Client: The target is bacterial sigma-70 region 2: MTWDTVALIGRAHQGDKEARDILFHENTGLIYSVAHRFLGRGAEMEDLFQIGSIGLLKAVDKFDLSYDVKFSTYAVPMIAGEIKRFLRDDGMLKVSRSIKRKSISHL

The starting nanobody, numbered sequentially, is: QVQLQESGGGLVEAGGSLRLSCLGSGLTSSIVVTGWFRQAPGKEREFVASITLETGATNYADSVKGRFTISRDNAKNTVYLQMSSLKPEDTAVYYCAGAPLGRPDVWGQGTQVTVSS

Co-folded model of the target and the binder:
């Protein structure tokens, strides 16, 4: 794990919104990588990205610097879990419209 | 403003032990995480260990796990790196780094550790 990631996590957990935003944006590639596996099941990439963003933000908020794993190893299951839950439990049309703006703009 | 100063480096035989200190001065109460890094000649700086100052939670690079221990004494504004079972591969300049809340990262000037075989 790099110093930049360690420092950003520590600051984000103490309420630094800029650090939280940087962590999110530097790791959006994880969302796309995971979401690609779920294409063709009735949801568009934009929708899967918005749902996966919830998982990434949870990973940022919950990752403990004492964990013996890379941040990406922790975050990927959390992103996938949100997408799987969305596809199983709720109609894709209902969720995508409501989540998109709040997840990104709250930074 | 926060300043960091490393000390405790030196020459040690393989298998030996050494304790590094990182003394903070200035507005040290704002530091949320302190870490140790090292840079050998011709190599990139690499992570060694970190500690969250409020909780004491620690993280270590795989190459030092079980041999190095990071600790803190918040009352003295000091973070330590206890190094044991040292190897020639541990030879590097060791840097202390801090992440102050709402301010840029701070780095010490470094302390040389040389492990002879």

Consultant: Every structure and outcome here is a model's prediction, untested by experiment.

Client: Binder Ser50, in CDR2, grazes target Val6. Does Ser50Tyr hurt or help binding?

Consultant: It is predicted to help, and becomes the running best. Tyr50 rests against target Val6 and Leu65 and hydrogen-bonds to the Leu65 backbone. The ring probably fills space that serine leaves empty.

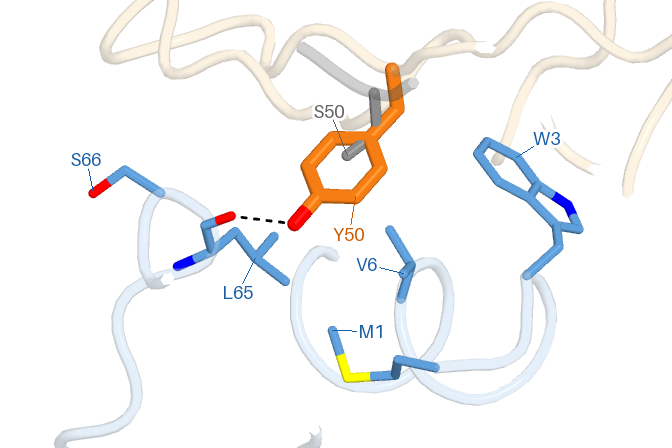
Ser50Tyr near target Val6 and Leu65, with the old side chain gray, the new orange and the target blue. In every panel, a dashed line is a polar contact in that particular model; some don't hold up in repeat predictions, and the text doesn't count them.

Client: Val32 contacts target Gly10, Arg11 and Gln14; Gly98 skims Trp3; Ala99 meets Ala7; Asp105 bonds to Trp3 and Arg11. After Val32Thr + Gly98Met + Ala99Tyr + Asp105Trp, is binding more or less avid?

Consultant: Far less avid, the model suggests, with no reliable placement. Three much larger CDR3 side chains may crowd the target helix.

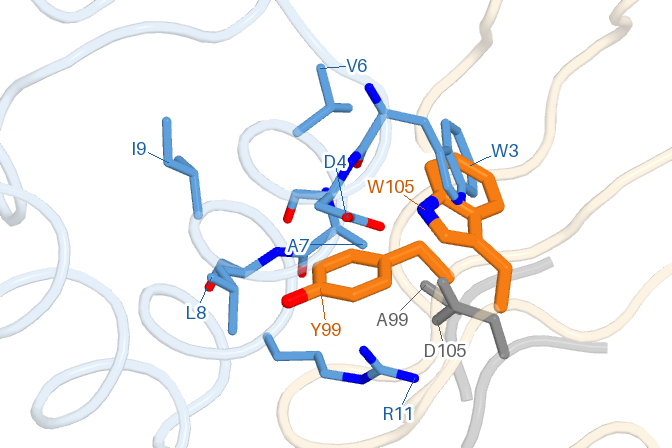
Asp105Trp and Ala99Tyr overlaid on the earlier pose, near target Trp3, Ala7 and Arg11.

Client: Ala57 touches target Ser66, Leu101 touches Arg11 and Gln14, and the binder's Pro100 and Arg103 backbones bond to Arg11. Would Ala57Ser + Pro100Leu + Leu101Asn + Arg103Leu bind differently from the running best?

Consultant: Yes, more weakly, by prediction. Asn101 bonds to the target's Gln14 backbone and Leu100 keeps its bond, but target Arg11 loses its bond from position 103 and its salt bridge with binder Asp105. Reduced packing at 101 may contribute, though no substitution is isolated.

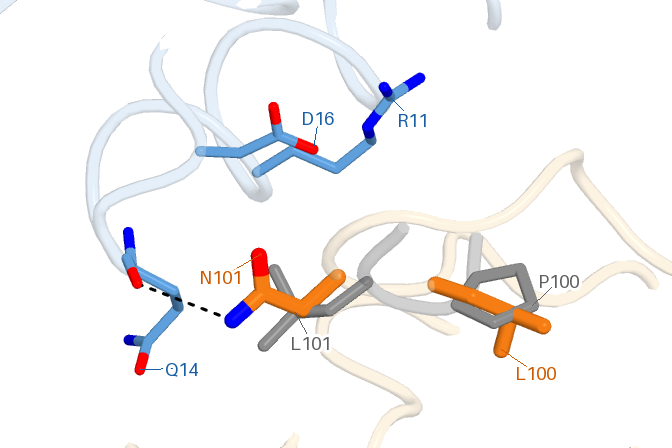
Leu101Asn and Pro100Leu near target Arg11, Gln14 and Asp16.

Client: Val33 contacts target Trp3 and Val6, Tyr50 meets Val6 and Leu65, and binder Pro100 and Leu101 engage Arg11. Is Val33Ile + Tyr50Ser + Pro100Leu + Leu101Arg going to bind worse?

Consultant: Yes, much worse in the model, which finds no convincing complex. Removing the helpful tyrosine is plausibly part of it.

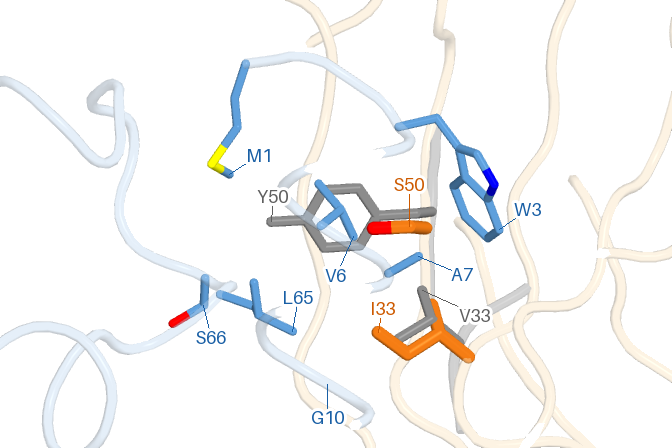
Val33Ile and Tyr50Ser near target Trp3, Val6 and Leu65.

Client: Val33 and Ala97 touch target Trp3, Leu101 meets Arg11 and Gln14, and Gly102 brushes Asp16. Is binding enhanced by Val33Leu + Ala97Lys + Leu101Ile + Gly102Arg?

Consultant: Yes, predicted binding is enhanced, and all four carry forward. Leu33 spans target Trp3, Val6 and Ala7, Lys97 lies against Trp3, and Ile101 against Gln14 and Asp16. Arg102 bonds to the target's Gly15 backbone and, through its own backbone, to Asp16. This wider coverage probably outweighs binder Tyr50 letting go of Leu65.

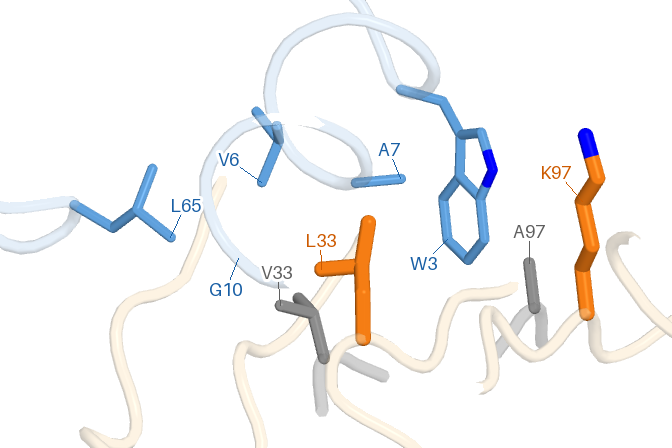
Val33Leu and Ala97Lys near target Trp3, Val6 and Ala7.

Client: Thr34 and Ala99 graze target Trp3, Ile101 contacts Gln14 and Asp16, and Asp105 bonds to Trp3 and Arg11. Does Thr34Trp + Ala99Tyr + Ile101Lys + Asp105His hurt or help?

Consultant: It hurts predicted binding badly, leaving the docking uncertain. There may be too little room for aromatic rings at 34 and 99.

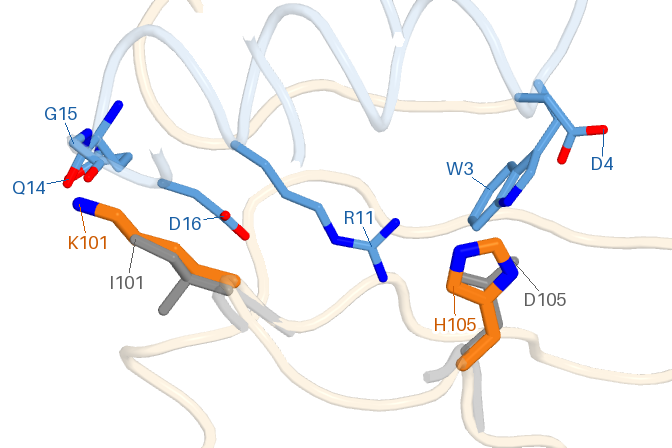
Asp105His and Ile101Lys overlaid on the earlier pose, near target Trp3, Arg11 and Gln14.

Client: Leu33 and Lys97 lie against target Trp3, Thr34 skims it, and the binder's Arg103 backbone bonds to Arg11. After Leu33Ile + Thr34Met + Lys97Met + Arg103Trp, is binding more or less avid?

Consultant: Far less avid, as modelled. No dependable structure emerges, so disturbed packing around target Trp3 is only a guess.

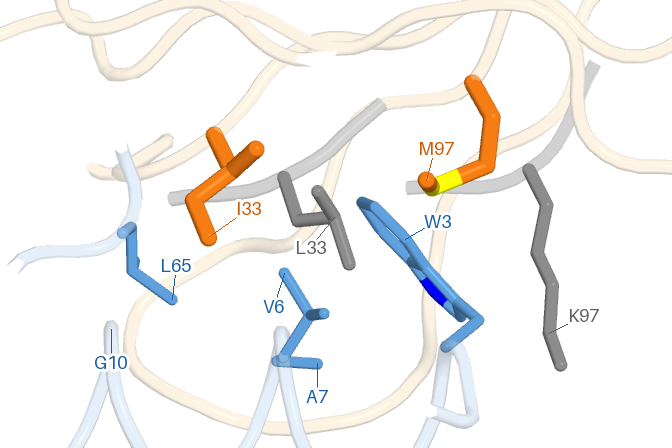
Leu33Ile and Lys97Met near target Trp3, Val6 and Ala7.

Client: Leu33 and Asp105 engage target Trp3, while binder Pro100, Arg103 and Asp105 hold target Arg11. Would Leu33Phe + Pro100His + Arg103Ser + Asp105Glu change binding?

Consultant: Yes, it is expected to be much weaker, with no settled binding geometry. Phenylalanine might be too bulky, or losing proline might loosen CDR3.

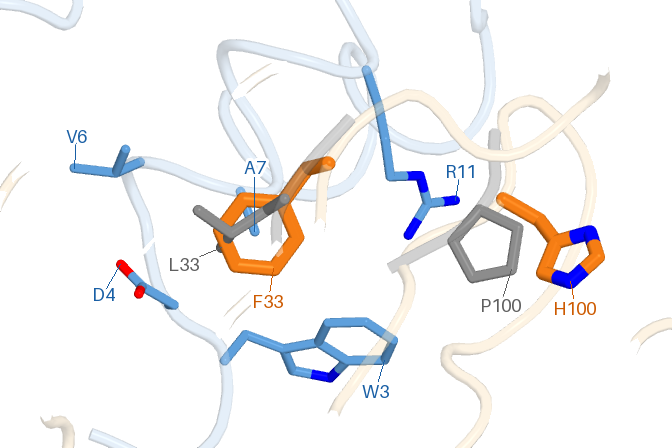
Leu33Phe and Pro100His near target Trp3, Ala7 and Arg11.

Client: Arg102 bonds to target Gly15 and Asp16. Is Arg102Leu going to bind worse?

Consultant: Yes, worse, according to the prediction. Leucine keeps the packing and backbone bond with target Asp16, but its side chain cannot donate a hydrogen bond to the Gly15 backbone. That loss is the likely cause, perhaps along with losing positive charge beside an aspartate.

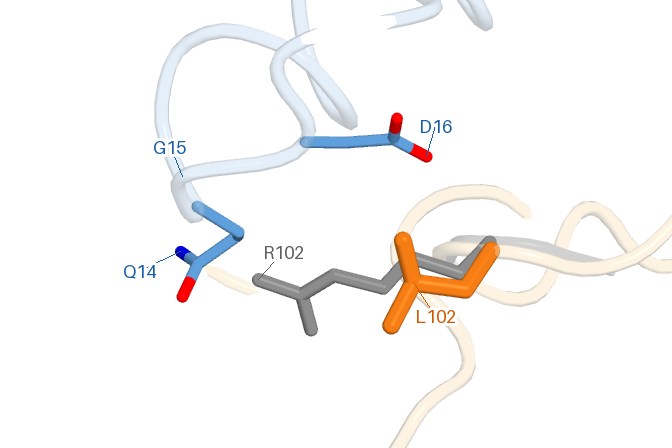
Arg102Leu near target Gln14, Gly15 and Asp16.

Client: Val32 contacts target Gly10 and Gln14, Gly35 brushes Trp3, Tyr50 meets Trp3 and Val6, and Thr52 touches Leu65. Is binding enhanced by Val32Tyr + Gly35Ile + Tyr50Lys + Thr52Asn?

Consultant: No, computed binding is greatly diminished, and the binder cannot be placed with confidence. Added bulk and a charge may suit this largely nonpolar patch poorly.

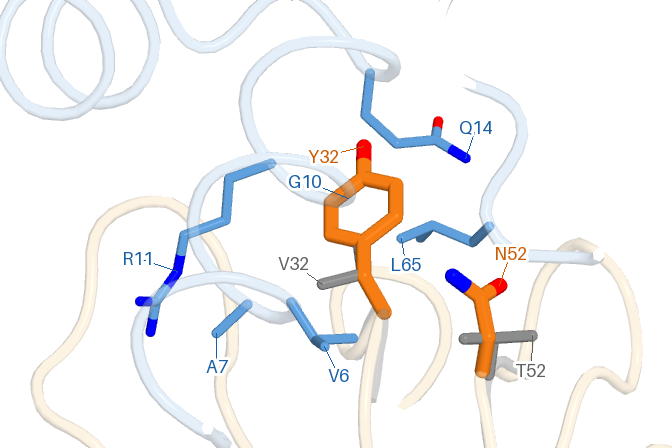
Val32Tyr and Thr52Asn overlaid on the earlier pose, near target Gly10, Gln14 and Leu65.

Client: Leu33 covers target Trp3, Val6 and Ala7; Thr52 touches Leu65; Gly98 skims Trp3; Pro100 bonds to Arg11. Does Leu33Gly + Thr52Ser + Gly98Lys + Pro100Asn hurt or help?

Consultant: It hurts severely in the prediction, yielding no trustworthy complex. Glycine has no side chain to replace leucine's packing, which probably contributes.

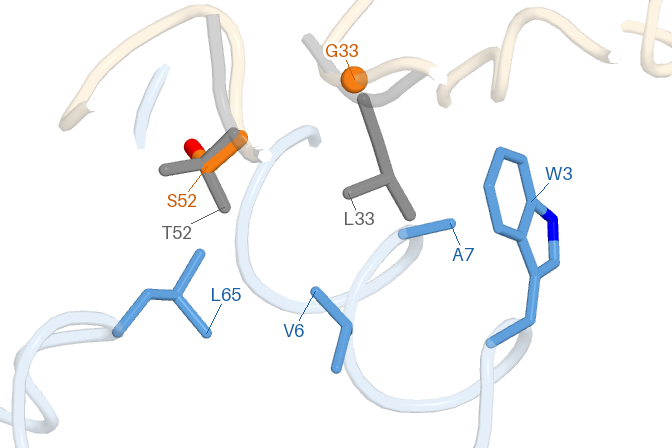
Leu33Gly and Thr52Ser overlaid on the earlier pose, near target Trp3, Val6 and Leu65.

Client: Ile101 sits against target Gln14 and Asp16. After Ile101Tyr, is binding more or less avid?

Consultant: Less avid, the model suggests. Tyr101 keeps target Asp16 but leaves Gln14. Binder Glu54 also loses its bond to Gln14, and Arg102 its bonds to Gly15 and Asp16, so the ring seems to displace neighboring contacts.

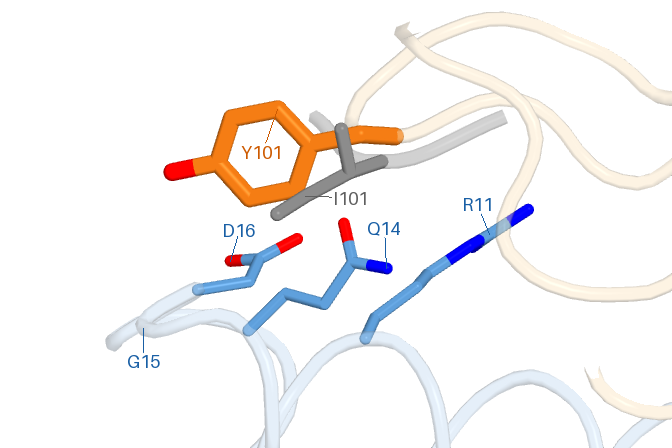
Ile101Tyr near target Gln14, Gly15 and Asp16.

Client: Thr34 and Gly35 graze target Trp3, Tyr50 meets Trp3 and Val6, and Arg102 holds Gly15 and Asp16. Would Thr34Ser + Gly35Arg + Tyr50Arg + Arg102Asp bind differently?

Consultant: Yes, far more weakly by prediction, without a credible arrangement. Asp102 could repel target Asp16, and two arginines may fit badly around Trp3.

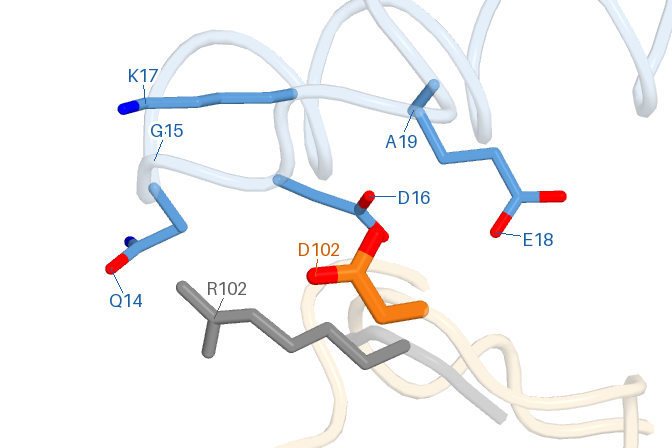
Arg102Asp overlaid on the earlier pose, near target Gly15, Asp16 and Glu18.

Client: Tyr50, Asp105 and, faintly, Gly98 touch target Trp3, while Arg102 holds Gly15 and Asp16. Is Tyr50Phe + Gly98Arg + Arg102Ile + Asp105Gln going to bind worse?

Consultant: Yes, much worse as computed, with the placement unresolved. Isoleucine, like leucine, presumably forfeits the bond to target Gly15, and Arg98 may add crowding.

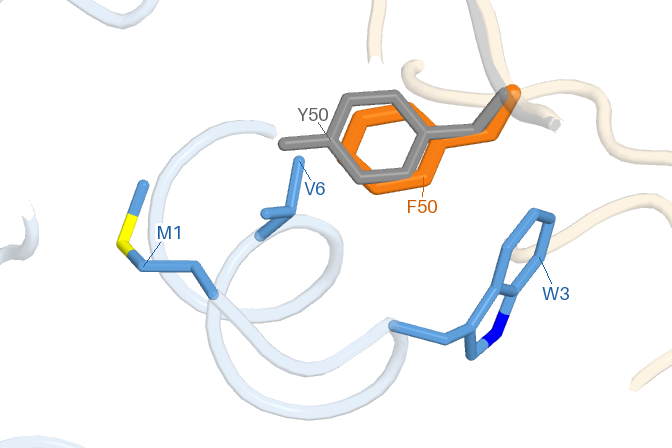
Tyr50Phe overlaid on the earlier pose, near target Met1, Trp3 and Val6.

Client: Thr52 contacts target Leu65, Lys97 meets Trp3, Arg102 holds Gly15 and Asp16, and Arg103 bonds to Arg11. Is binding enhanced by Thr52Ile + Lys97Gln + Arg102Ile + Arg103Met?

Consultant: No, predicted binding is sharply diminished, and no clear docking appears. Removing three positive charges from CDR3 might weaken attraction to target Asp4 and Asp16.

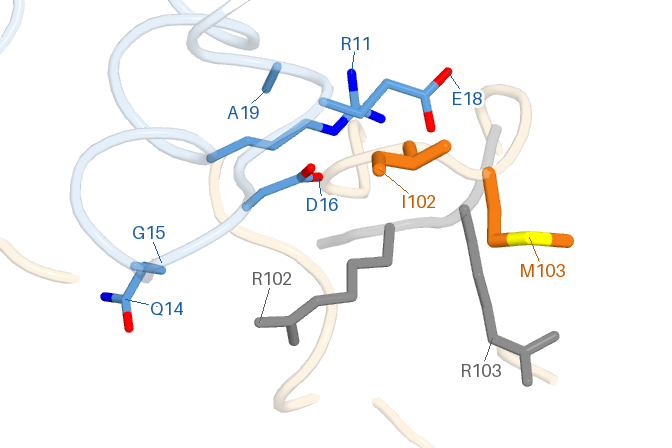
Arg102Ile and Arg103Met overlaid on the earlier pose, near target Arg11, Gly15 and Asp16.

Client: Leu53 has no lasting contact, Glu54 bonds to target Gln14, Ala57 touches Ser66, and Asp105 bonds to Trp3 and Arg11. Does Leu53Thr + Glu54Tyr + Ala57Val + Asp105Glu hurt or help?

Consultant: It is predicted to help, and becomes the running best. Tyr54 leans on target Gln14, Val57 covers Leu65 and Ser66, and Glu105 both bonds to and presses against Trp3. Binder Thr53 stays clear, while Tyr50 gains a bond to the target's Met1 backbone. Added packing apparently outweighs losing the salt bridge and both backbone bonds to target Arg11, though no single substitution can take the credit.

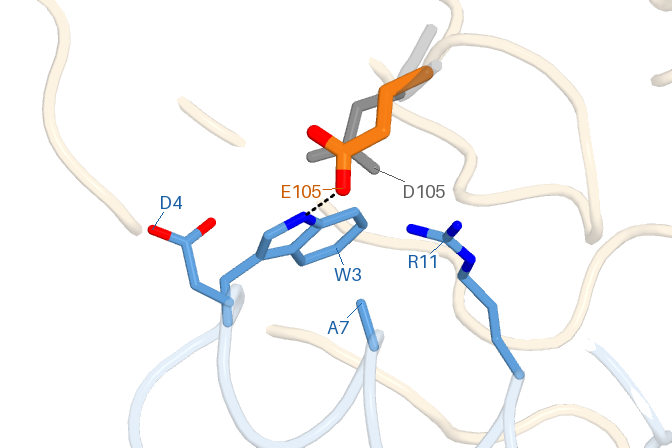
Asp105Glu near target Trp3, Asp4 and Arg11.

Client: Which design is best overall?

Consultant: That one, predicted to bind far better than the start, with moderate confidence in its interface: QVQLQESGGGLVEAGGSLRLSCLGSGLTSSIVLTGWFRQAPGKEREFVAYITTYTGVTNYADSVKGRFTISRDNAKNTVYLQMSSLKPEDTAVYYCKGAPIRRPEVWGQGTQVTVSS

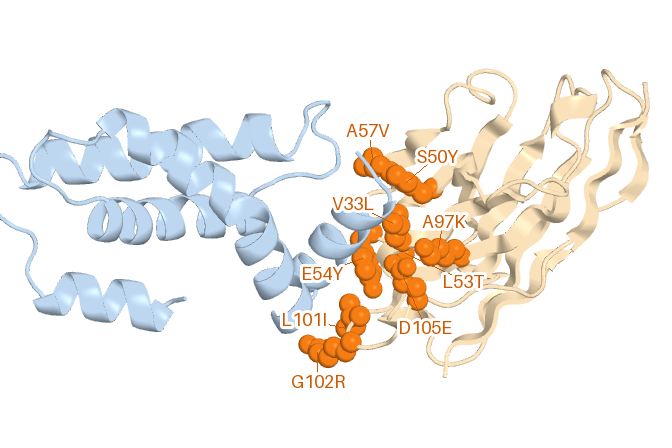
The final complex, target pale blue and binder pale orange, with substituted side chains as orange spheres.

Client: What does this target want from a binder?

Consultant: The predictions favor surrounding target Trp3 and neighboring Val6 and Ala7. The binder does this with aliphatic Leu33, aromatic Phe37 and Tyr50, the long chain of Lys97, and a hydrogen-bonding carboxylate at 105, tolerated despite nearby target Asp4.

They also favor compact nonpolar side chains at binder 32 and 101, alongside Tyr54, against target Gln14; arginine at 102 to reach the target's Gly15 backbone; and valine at 57 against target Leu65 and Ser66. Single substitutions support only Tyr50, Ile101 and Arg102 directly. The salt bridge to target Arg11 appears dispensable.

They disfavor tyrosine at 101 and leucine at 102. Large side chains at binder 34, 35, 98 and 99 also look best avoided, although these appear only in combination with other substitutions.